# Reading a binder's interface on transaldolase

The surface this binder covers on a bacterial transaldolase, a sugar-metabolism enzyme, is a mixed one: several arginines, some acidic residues, and between them a small greasy patch of alanines and a valine. The binder is a 92-residue helical minibinder. Everything here, structures and outcomes alike, is computed by a structure prediction model that judges the interface; nothing has been measured.

Target sequence: MKSGSSVRLFIDSADREQWKRFGRTGLLYGATTNPLVFEREGVDAAQASKIELVSVARDLGFHELQFQITGLADPETAVAEFMAVFETWPEGVVAKVPFCEQTWEITRRLDSAVPLTFTTGFAATQAVLAKTLKARYLAPYYGRLLENRQNADKIVDYMRVICQPETRILLASLRSAAQVASLAARGHDTFTLAPAVLDDMLTNETSEAATAAFEEAAQRLGS

Starting binder sequence: GDDEDQAELEELLERLADGDLSVLEDLFDLLEKVEDPDIANAIRIALAYIQSGGFQNPKNQVEYMKQVMADYKVKNPKLKALLEKVVDSILR

Backbone model:
């Protein structure tokens, strides 16, 4: 199956030092955030701080930076506050919205040019809604599906089939590098990963040992 | 009640810290019946620990589990200590 694009890896973090560390690999398409990520990492979530994060993401060459729209009880203010951040980088900022009652009012108020990620995906039927609204991403929480004793693989596979080619399934809540590999082998191509999962994917002790042996042989030959 | 549920979870976490993965089904069963959100979140951390068994490097698994514990924010000191014991077992 061809999506017409390469694999997209996101770092699930608002920590600009982690962005810099992993960004140097050239592997990251961008970063995703949410209020829990800001809180967990002790990162200021005020509008001015998010605008600073946009500047950092651009300097690192990220293609996208995703922020969740919050304050859903006041949709007009919530949209206005998000739009102030979006306007600093319209080409790269993506709006994340949850599946909840208030989301309808948020999406109606957003400029149609704002790309959307729907979060809190737990049911394959939500893929129909995300596609109807022309979302760029639908983000299911794979680890939470497993915790709920749901058939996580079936649900995310159905989401992908329903949403293609316009809407990517942005797999979140991945609990190991092995889960990333398993889902990629099933045809998934878009992941957002905790820093520790990325660390685990980037190194391998057997690979490092083999590399060291090759380098030693190369040195002997160059003499 | 909550006291019985906590006592059951404490026993399951002790077994998990000793490497007994057969607690998986009991953790699911307990999560379905428990009403205390703090106990429920402690169970979710234990389930995430079992799911994290696919890490190649145990040091990365520990760092991931610290993030999971920070996300769920279990407040009960006994449960928190037992969960830390479970995470500590990764390197031992």

In the starting design, the binder's Glu25 and Asp29 form salt bridges with the target's Arg149, and Phe28 lies between them against Glu147 and Arg149. Ala48 and Gln51 on helix 3 meet Arg175. The loop residues Phe55, Gln56 and Asn57 reach Asp200, with Phe55 also covering Ala196 and Val197. On helix 4, Tyr64 covers Arg175, Ala194 and Val197, while Gln67, Ala70 and Asp71 meet Arg40. Lys73 pairs with Glu39. Each design below changes the running best, which at first is this starting design.

## 1. Phe28His

What does the substitution Phe28His do on helix 2 of the binder?

The design ranks better and becomes the running best. Phe28 packs against the target's Glu147 and Arg149; His28 keeps both contacts and adds a side-chain hydrogen bond to the backbone of Glu147. A polar ring probably suits these charged neighbors better than a purely greasy one.

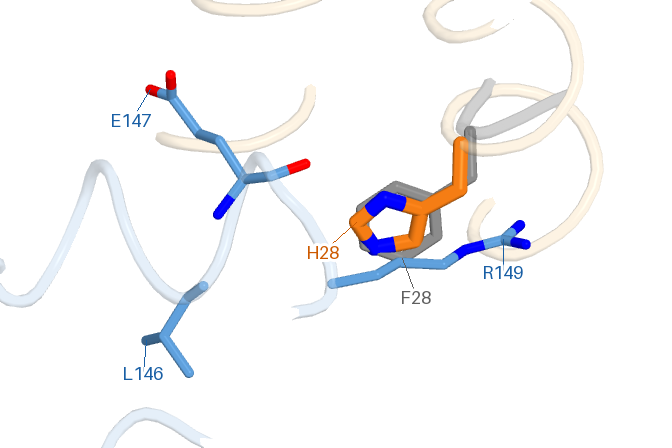
Close-up of Phe28His, with the old side chain in gray, the new one in orange and the target's Leu146, Glu147 and Arg149 in blue. Only one of the repeated predictions is pictured each time, with dashes for its possible hydrogen bonds; the text goes by what most predictions agree on, which may be fewer bonds.

## 2. Glu32Tyr, Leu47Asn, Ser52Glu and Tyr64Asn

How does the binder fare with Glu32Tyr on helix 2, Leu47Asn and Ser52Glu on helix 3, and Tyr64Asn on helix 4?

It is expected to be a far weaker binder, so the running best stays. Glu32 loses its salt bridge with the target's Arg149, and Tyr64's packing on Arg175, Ala194 and Val197 gives way to a single hydrogen bond from Asn64 to the backbone of Arg175. Asn47 and Glu52 do make contacts, but His28 lets go of Glu147 and Asp29 loses Arg149. The lost charge pairs and packing may outweigh the gains, though the four substitutions cannot be separated.

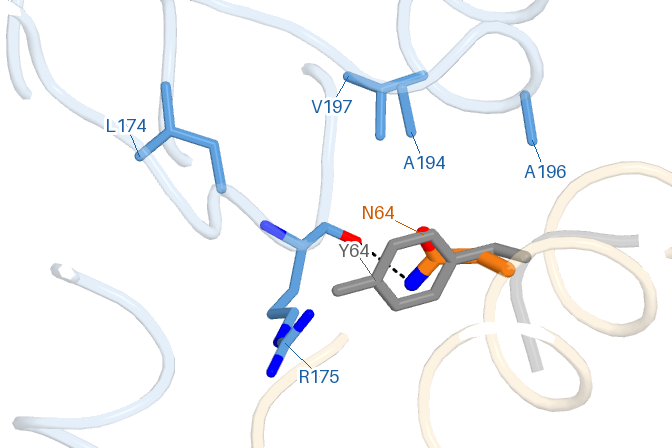
Close-up of Tyr64Asn, with the target's Leu174, Arg175, Ala194, Ala196 and Val197.

## 3. Gln51Met, Asn60Ser, Glu63Arg and Gln67Glu

What follows from Gln51Met on helix 3 together with Asn60Ser, Glu63Arg and Gln67Glu on helix 4?

This design ranks far worse and is set aside. The model no longer places the binder with confidence, so the new contacts cannot be read. At stake are Gln51's packing on Leu146 and Arg175 and its hydrogen bond to Arg175, Asn60's hydrogen bond to Asp200, and Gln67's contact with Arg40. Met51 cannot replace Gln51's hydrogen bond, which may contribute, but no single substitution can be blamed.

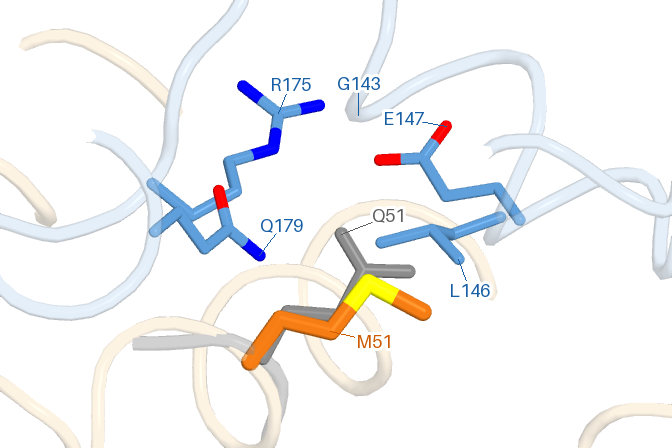
Close-up of Gln51Met, with the target's Gly143, Leu146, Glu147, Arg175 and Gln179.

## 4. Tyr64Ile

Can isoleucine take the place of tyrosine at position 64, on helix 4?

The design is expected to be a far weaker binder, and the running best is unchanged. Tyr64 spreads over the target's Arg175, Ala194 and Val197; with Ile64 the model finds no dependable placement. Isoleucine is greasy but has neither the aromatic ring nor the hydroxyl, and that loss is a likely reason.

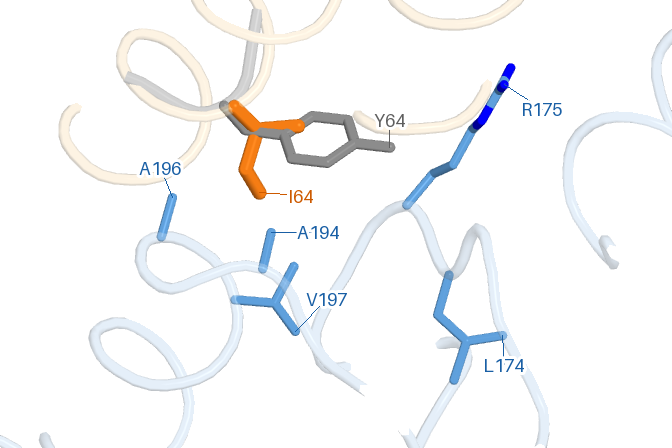
Close-up of Tyr64Ile, the variant laid onto the earlier design's pose, with the target's Leu174, Arg175, Ala194, Ala196 and Val197.

## 5. Gln67Met

What does Gln67Met change, one turn of helix 4 further along?

It ranks better and is carried forward, alongside Phe28His. Gln67 packs only on the target's Arg40, whereas Met67 packs on both Arg40 and Ala194. A greasy side chain plausibly suits the alanine better than a polar one. The gain comes despite Gln56 losing its packing on Asp200 and a hydrogen bond to Thr203.

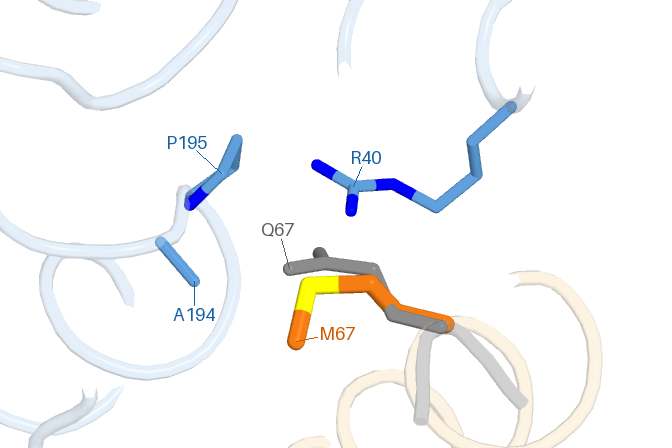
Close-up of Gln67Met, with the target's Arg40, Ala194 and Pro195.

## 6. Glu35Lys

Does reversing the charge at position 35, with Glu35Lys in a loop, matter?

Hardly: the design ranks about level with the running best, which stays as it is. Neither Glu35 nor Lys35 has a steady contact with the target, so the charge probably sits too far away to count for much.

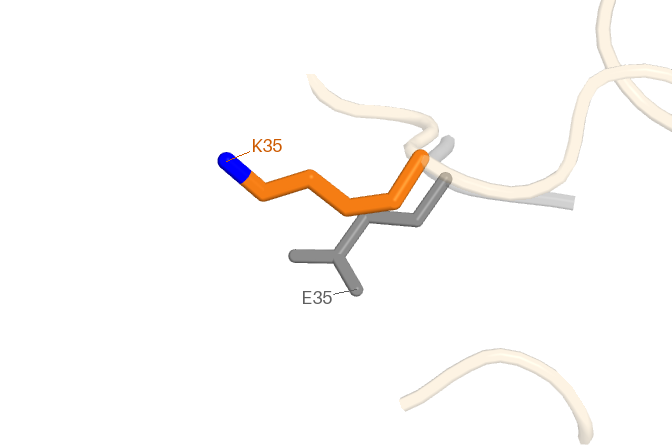
Close-up of Glu35Lys, where no target residue is close enough to be drawn.

## 7. Tyr64Asp

What happens at position 64 with a small acidic side chain, Tyr64Asp?

It ranks far worse and is not kept. In the running best, Tyr64 hydrogen-bonds to the target's Arg175 and packs on Arg175, Ala194, Ala196 and Val197. With Asp64, the complex has no trustworthy placement. Aspartate's charge is opposite to that of Arg175, but it apparently cannot make up for the missing ring.

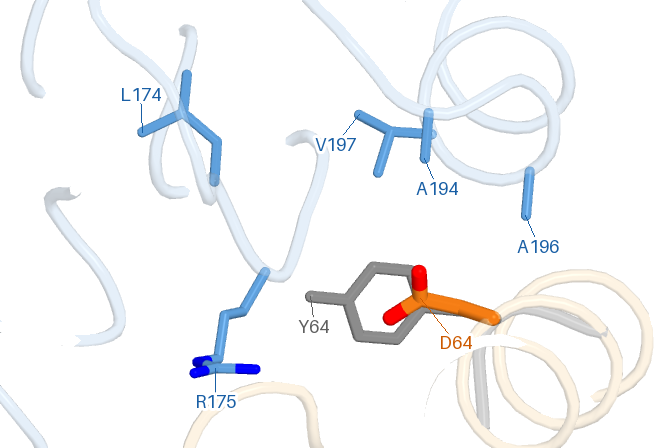
Close-up of Tyr64Asp, the variant laid onto the earlier design's pose, with the target's Leu174, Arg175, Ala194, Ala196 and Val197.

## 8. Leu31Ser, Ala48Glu, Phe55Leu and Tyr64Lys

How does the binder rank with Leu31Ser on helix 2, Ala48Glu on helix 3, Phe55Leu in the loop and Tyr64Lys on helix 4?

Far worse, leaving the running best in place. The model is unsure where this binder sits. Before the change, Ala48 packs on the target's Arg175, Phe55 covers Ser176, Ala196, Val197 and Asp200, and Tyr64 holds its usual patch; Leu31 contributes little. Losing two aromatic rings from one greasy patch is a plausible cause, but the substitutions come as a set.

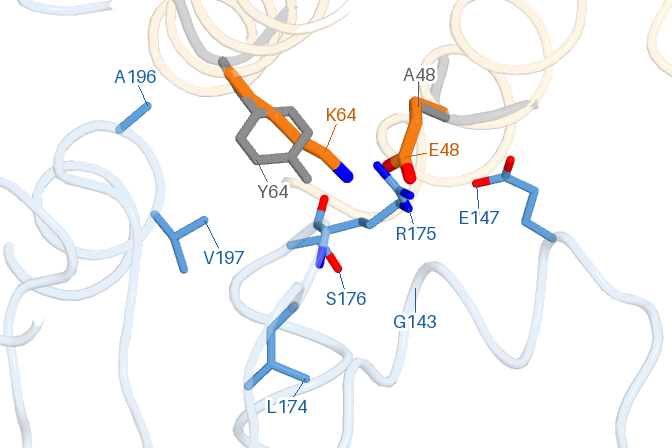
Close-up of Tyr64Lys and Ala48Glu, the variant laid onto the earlier design's pose, with the target's Gly143, Glu147, Leu174, Arg175, Ser176, Ala196 and Val197.

## 9. Tyr64Val

Is valine, small and greasy, a workable choice at position 64?

Tyr64Val is expected to be a far weaker binder, and it is dropped. Tyr64's hydrogen bond to the target's Arg175 and its packing on Arg175, Ala194, Ala196 and Val197 have no reliable counterpart in the new model. Valine is smaller and, like isoleucine, lacks both ring and hydroxyl, which probably leaves the patch poorly filled.

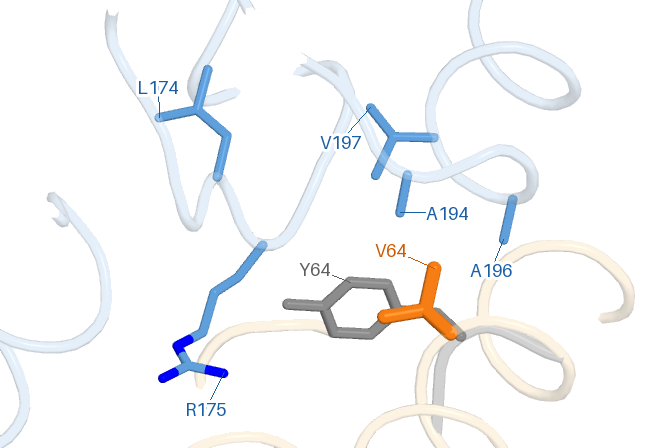
Close-up of Tyr64Val, the variant laid onto the earlier design's pose, with the target's Leu174, Arg175, Ala194, Ala196 and Val197.

## 10. Gln56His

What does the loop substitution Gln56His do?

It makes little difference: the design ranks about the same, and the running best keeps Gln56. The glutamine side chain hydrogen-bonds to the backbone of the target's Asp200 and to Asn204, and His56 loses both. The bond from residue 56's own backbone to Asp200 survives, which may be why so little changes.

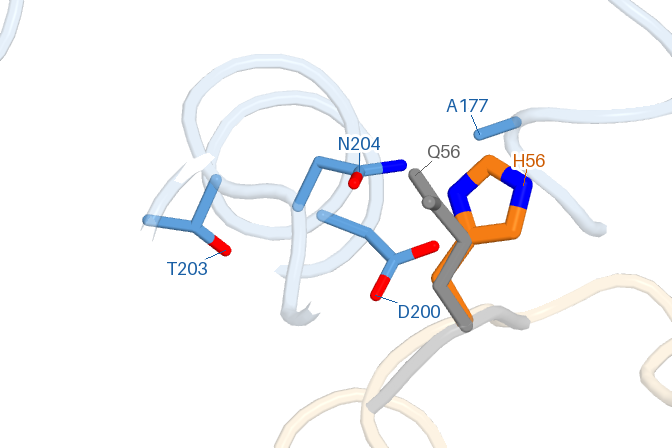
Close-up of Gln56His, with the target's Ala177, Asp200, Thr203 and Asn204.

## 11. Ala70Gln

Does a longer, polar side chain help at position 70 on helix 4, as in Ala70Gln?

The predicted binding is essentially unchanged, so Ala70 remains in the running best. Both Ala70 and Gln70 pack on the target's Arg40. The added length and polarity seem to bring no new partner.

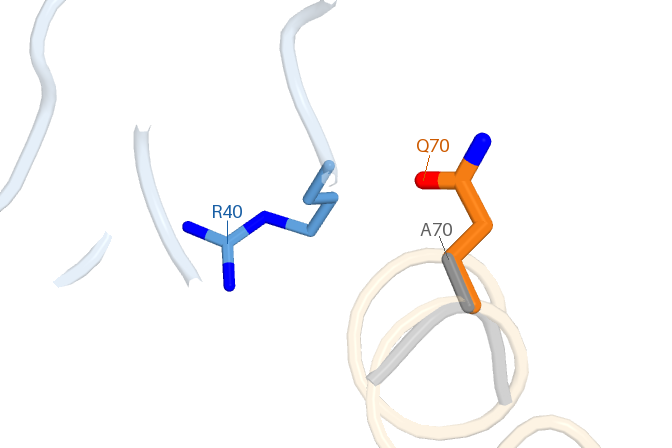
Close-up of Ala70Gln, with the target's Arg40.

## 12. Asp29Gln, Gln51Ser, Gly54Ile and Phe55Tyr

What is the result of Asp29Gln on helix 2, Gln51Ser on helix 3, and Gly54Ile and Phe55Tyr in the loop?

The design ranks far worse and goes no further. Its placement is too uncertain to read contacts from. Asp29 had a salt bridge with the target's Arg149, Gln51 held Leu146 and Arg175, and Phe55 packed on Ser176, Ala196, Val197 and Asp200. Neutral Gln29 cannot form that salt bridge, a likely cost, yet the shares of the four substitutions remain unknown.

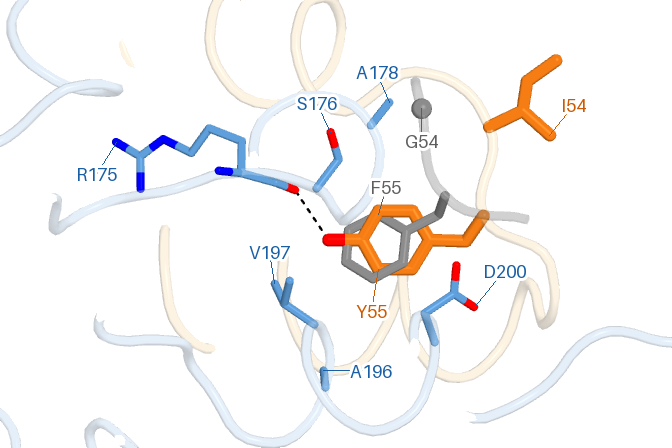
Close-up of Phe55Tyr and Gly54Ile, with the target's Arg175, Ser176, Ala178, Ala196, Val197 and Asp200.

## 13. Gln51Ala, Phe55Leu, Asp71Val and Tyr72Arg

How does the binder do with Gln51Ala on helix 3, Phe55Leu in the loop, and Asp71Val and Tyr72Arg on helix 4?

It is expected to be a far weaker binder, and the running best stands. Again no firm placement emerges. The set removes Gln51's hydrogen bond to the target's Arg175, Phe55's ring, Asp71's salt bridge with Arg40 and Tyr72's hydrogen bond to Glu147. Uncharged Val71 cannot pair with Arg40, which may be part of the trouble, but only part of a joint change.

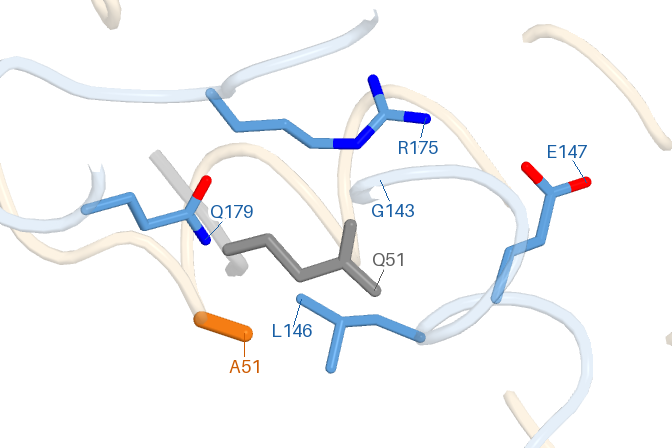
Close-up of Gln51Ala, the variant laid onto the earlier design's pose, with the target's Gly143, Leu146, Glu147, Arg175 and Gln179.

## 14. His28Asn, Ala48Gln, Gln56Asn and Lys73His

What comes of His28Asn on helix 2, Ala48Gln on helix 3, Gln56Asn in the loop and Lys73His in the loop after helix 4?

This combination ranks far worse and is left behind. Asn28 still packs on the target's Arg149 but loses Glu147, and His73 loses the salt bridge with Glu39. Gln48 stays against Arg175, and Asn56 still bonds to Asp200. Arg44 and Tyr72 also lose their contacts with Glu147. Weaker contact with the target's acidic residues is a reasonable suspicion, with no way to single out one substitution.

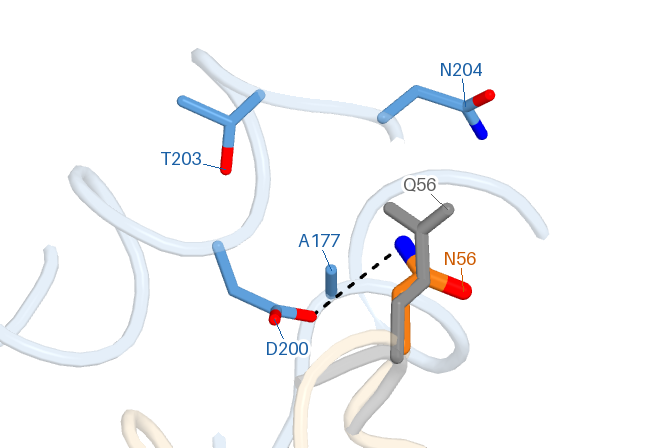
Close-up of Gln56Asn, with the target's Ala177, Asp200, Thr203 and Asn204.

## 15. Ser52Glu

What does Ser52Glu do by itself on helix 3?

It ranks worse, so Ser52 stays. Ser52 only grazes the target's Arg175 and Ser176, and Glu52 has no steady contact at all. Around it, Ala48 loses its packing on Arg175, and Gln51 trades its contacts with Leu146 and the Arg175 side chain for the Arg175 backbone. The larger, charged side chain may disturb these neighbors.

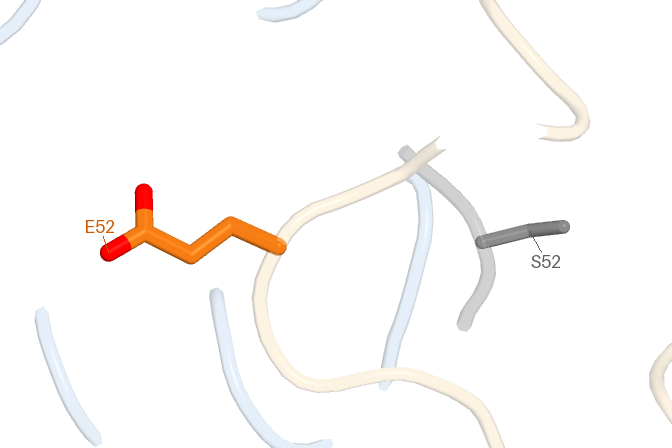
Close-up of Ser52Glu, the old binder laid onto the new pose, where no target residue is close enough to be drawn.

## 16. Ala48Arg

Is there room for a long, charged side chain at position 48 on helix 3, as in Ala48Arg?

Apparently not: the design is expected to be a far weaker binder, and Ala48 is retained. The alanine packs neatly on the target's Arg175, while the arginine variant has no confident placement. Arg48 is much bulkier and shares Arg175's positive charge, so crowding and repulsion are both plausible.

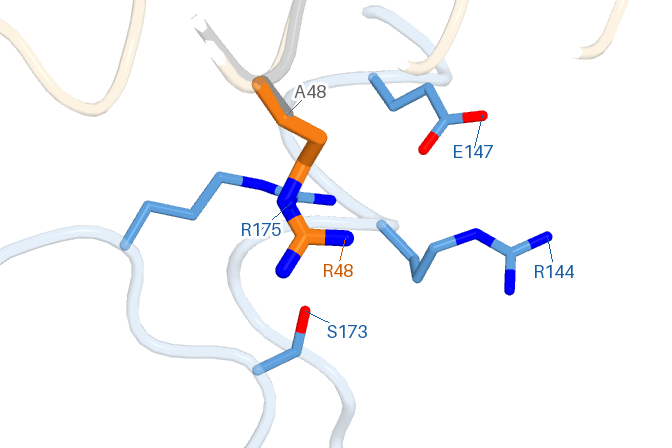
Close-up of Ala48Arg, the variant laid onto the earlier design's pose, with the target's Arg144, Glu147, Ser173 and Arg175.

## 17. Leu21Asp, Glu35Lys, Pro37Glu and Tyr49Phe

What happens with Leu21Asp and Glu35Lys in loops, and Pro37Glu and Tyr49Phe on helix 3?

The design ranks better, and all four substitutions join the running best. None of these positions has a steady contact with the target before or after, so the contacts do not explain the gain. Glu35Lys makes almost no difference alone; the rest of the set remains untangled.

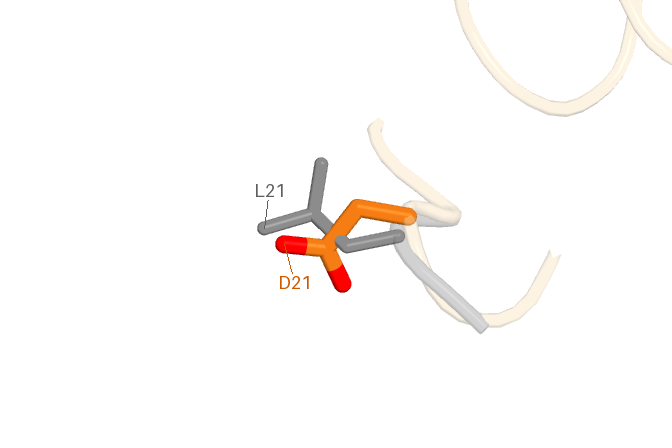
Close-up of Leu21Asp, where no target residue is close enough to be drawn.

## 18. Tyr64Phe

What if position 64 keeps its aromatic ring and loses only the hydroxyl, as in Tyr64Phe?

The design ranks far worse, and Tyr64 stays. Tyr64 packs on the target's Arg175, Ala194 and Val197, but the phenylalanine variant has no secure placement. The hydroxyl seems to matter, though the running best shows no hydrogen bond from it here, so the contacts leave the size of the drop unexplained.

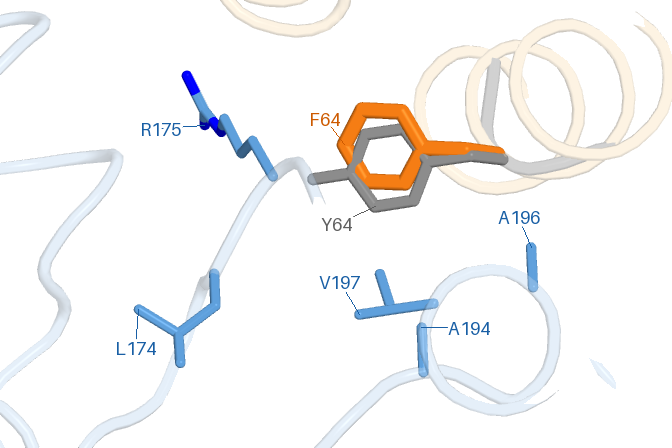
Close-up of Tyr64Phe, the variant laid onto the earlier design's pose, with the target's Leu174, Arg175, Ala194, Ala196 and Val197.

## The best design and what this target wants

The overall best is the running best after Leu21Asp, Glu35Lys, Pro37Glu and Tyr49Phe, which also carries Phe28His and Gln67Met. It ranks far better than the starting design.

Final binder sequence: GDDEDQAELEELLERLADGDDSVLEDLHDLLEKVKDEDIANAIRIALAFIQSGGFQNPKNQVEYMKMVMADYKVKNPKLKALLEKVVDSILR

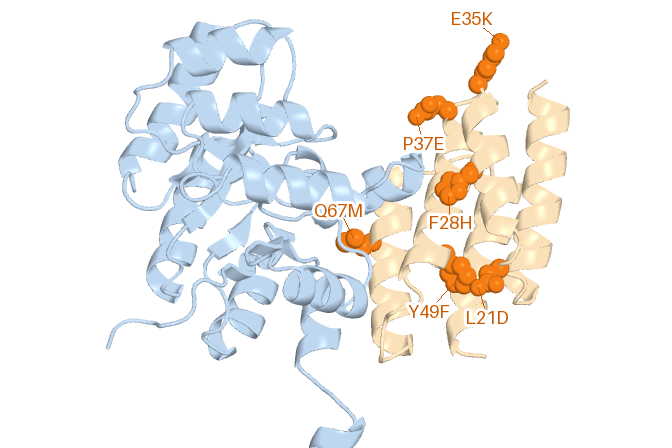
The whole final complex, with the target in pale blue, the binder in pale orange, and the side chains that differ from the start as orange spheres.

The predictions favor a tyrosine at position 64 above all. Isoleucine, valine, aspartate and phenylalanine each rank far worse there alone, so neither grease, charge nor a bare ring is enough against the target's Arg175, Ala194 and Val197. Position 48 favors a small side chain: arginine fails alone, while glutamate and glutamine appear only in losing sets. Position 52 favors serine over glutamate.

Two contact positions reward a change: a polar ring, histidine, at 28 beside Glu147 and Arg149, and a greasy methionine at 67 against Arg40 and Ala194. Positions 56 and 70 tolerate histidine and glutamine respectively, with no real gain.

Other advice is more tentative, because the evidence comes only from joint changes. It seems wise to keep Gln51 and Phe55, and to keep the charges that pair with the target: Asp29 and Glu32 with Arg149, Asp71 with Arg40, and Lys73 with Glu39. Finally, positions away from the interface can matter too, as the gain from the last four accepted substitutions suggests, even when the contacts give no reason.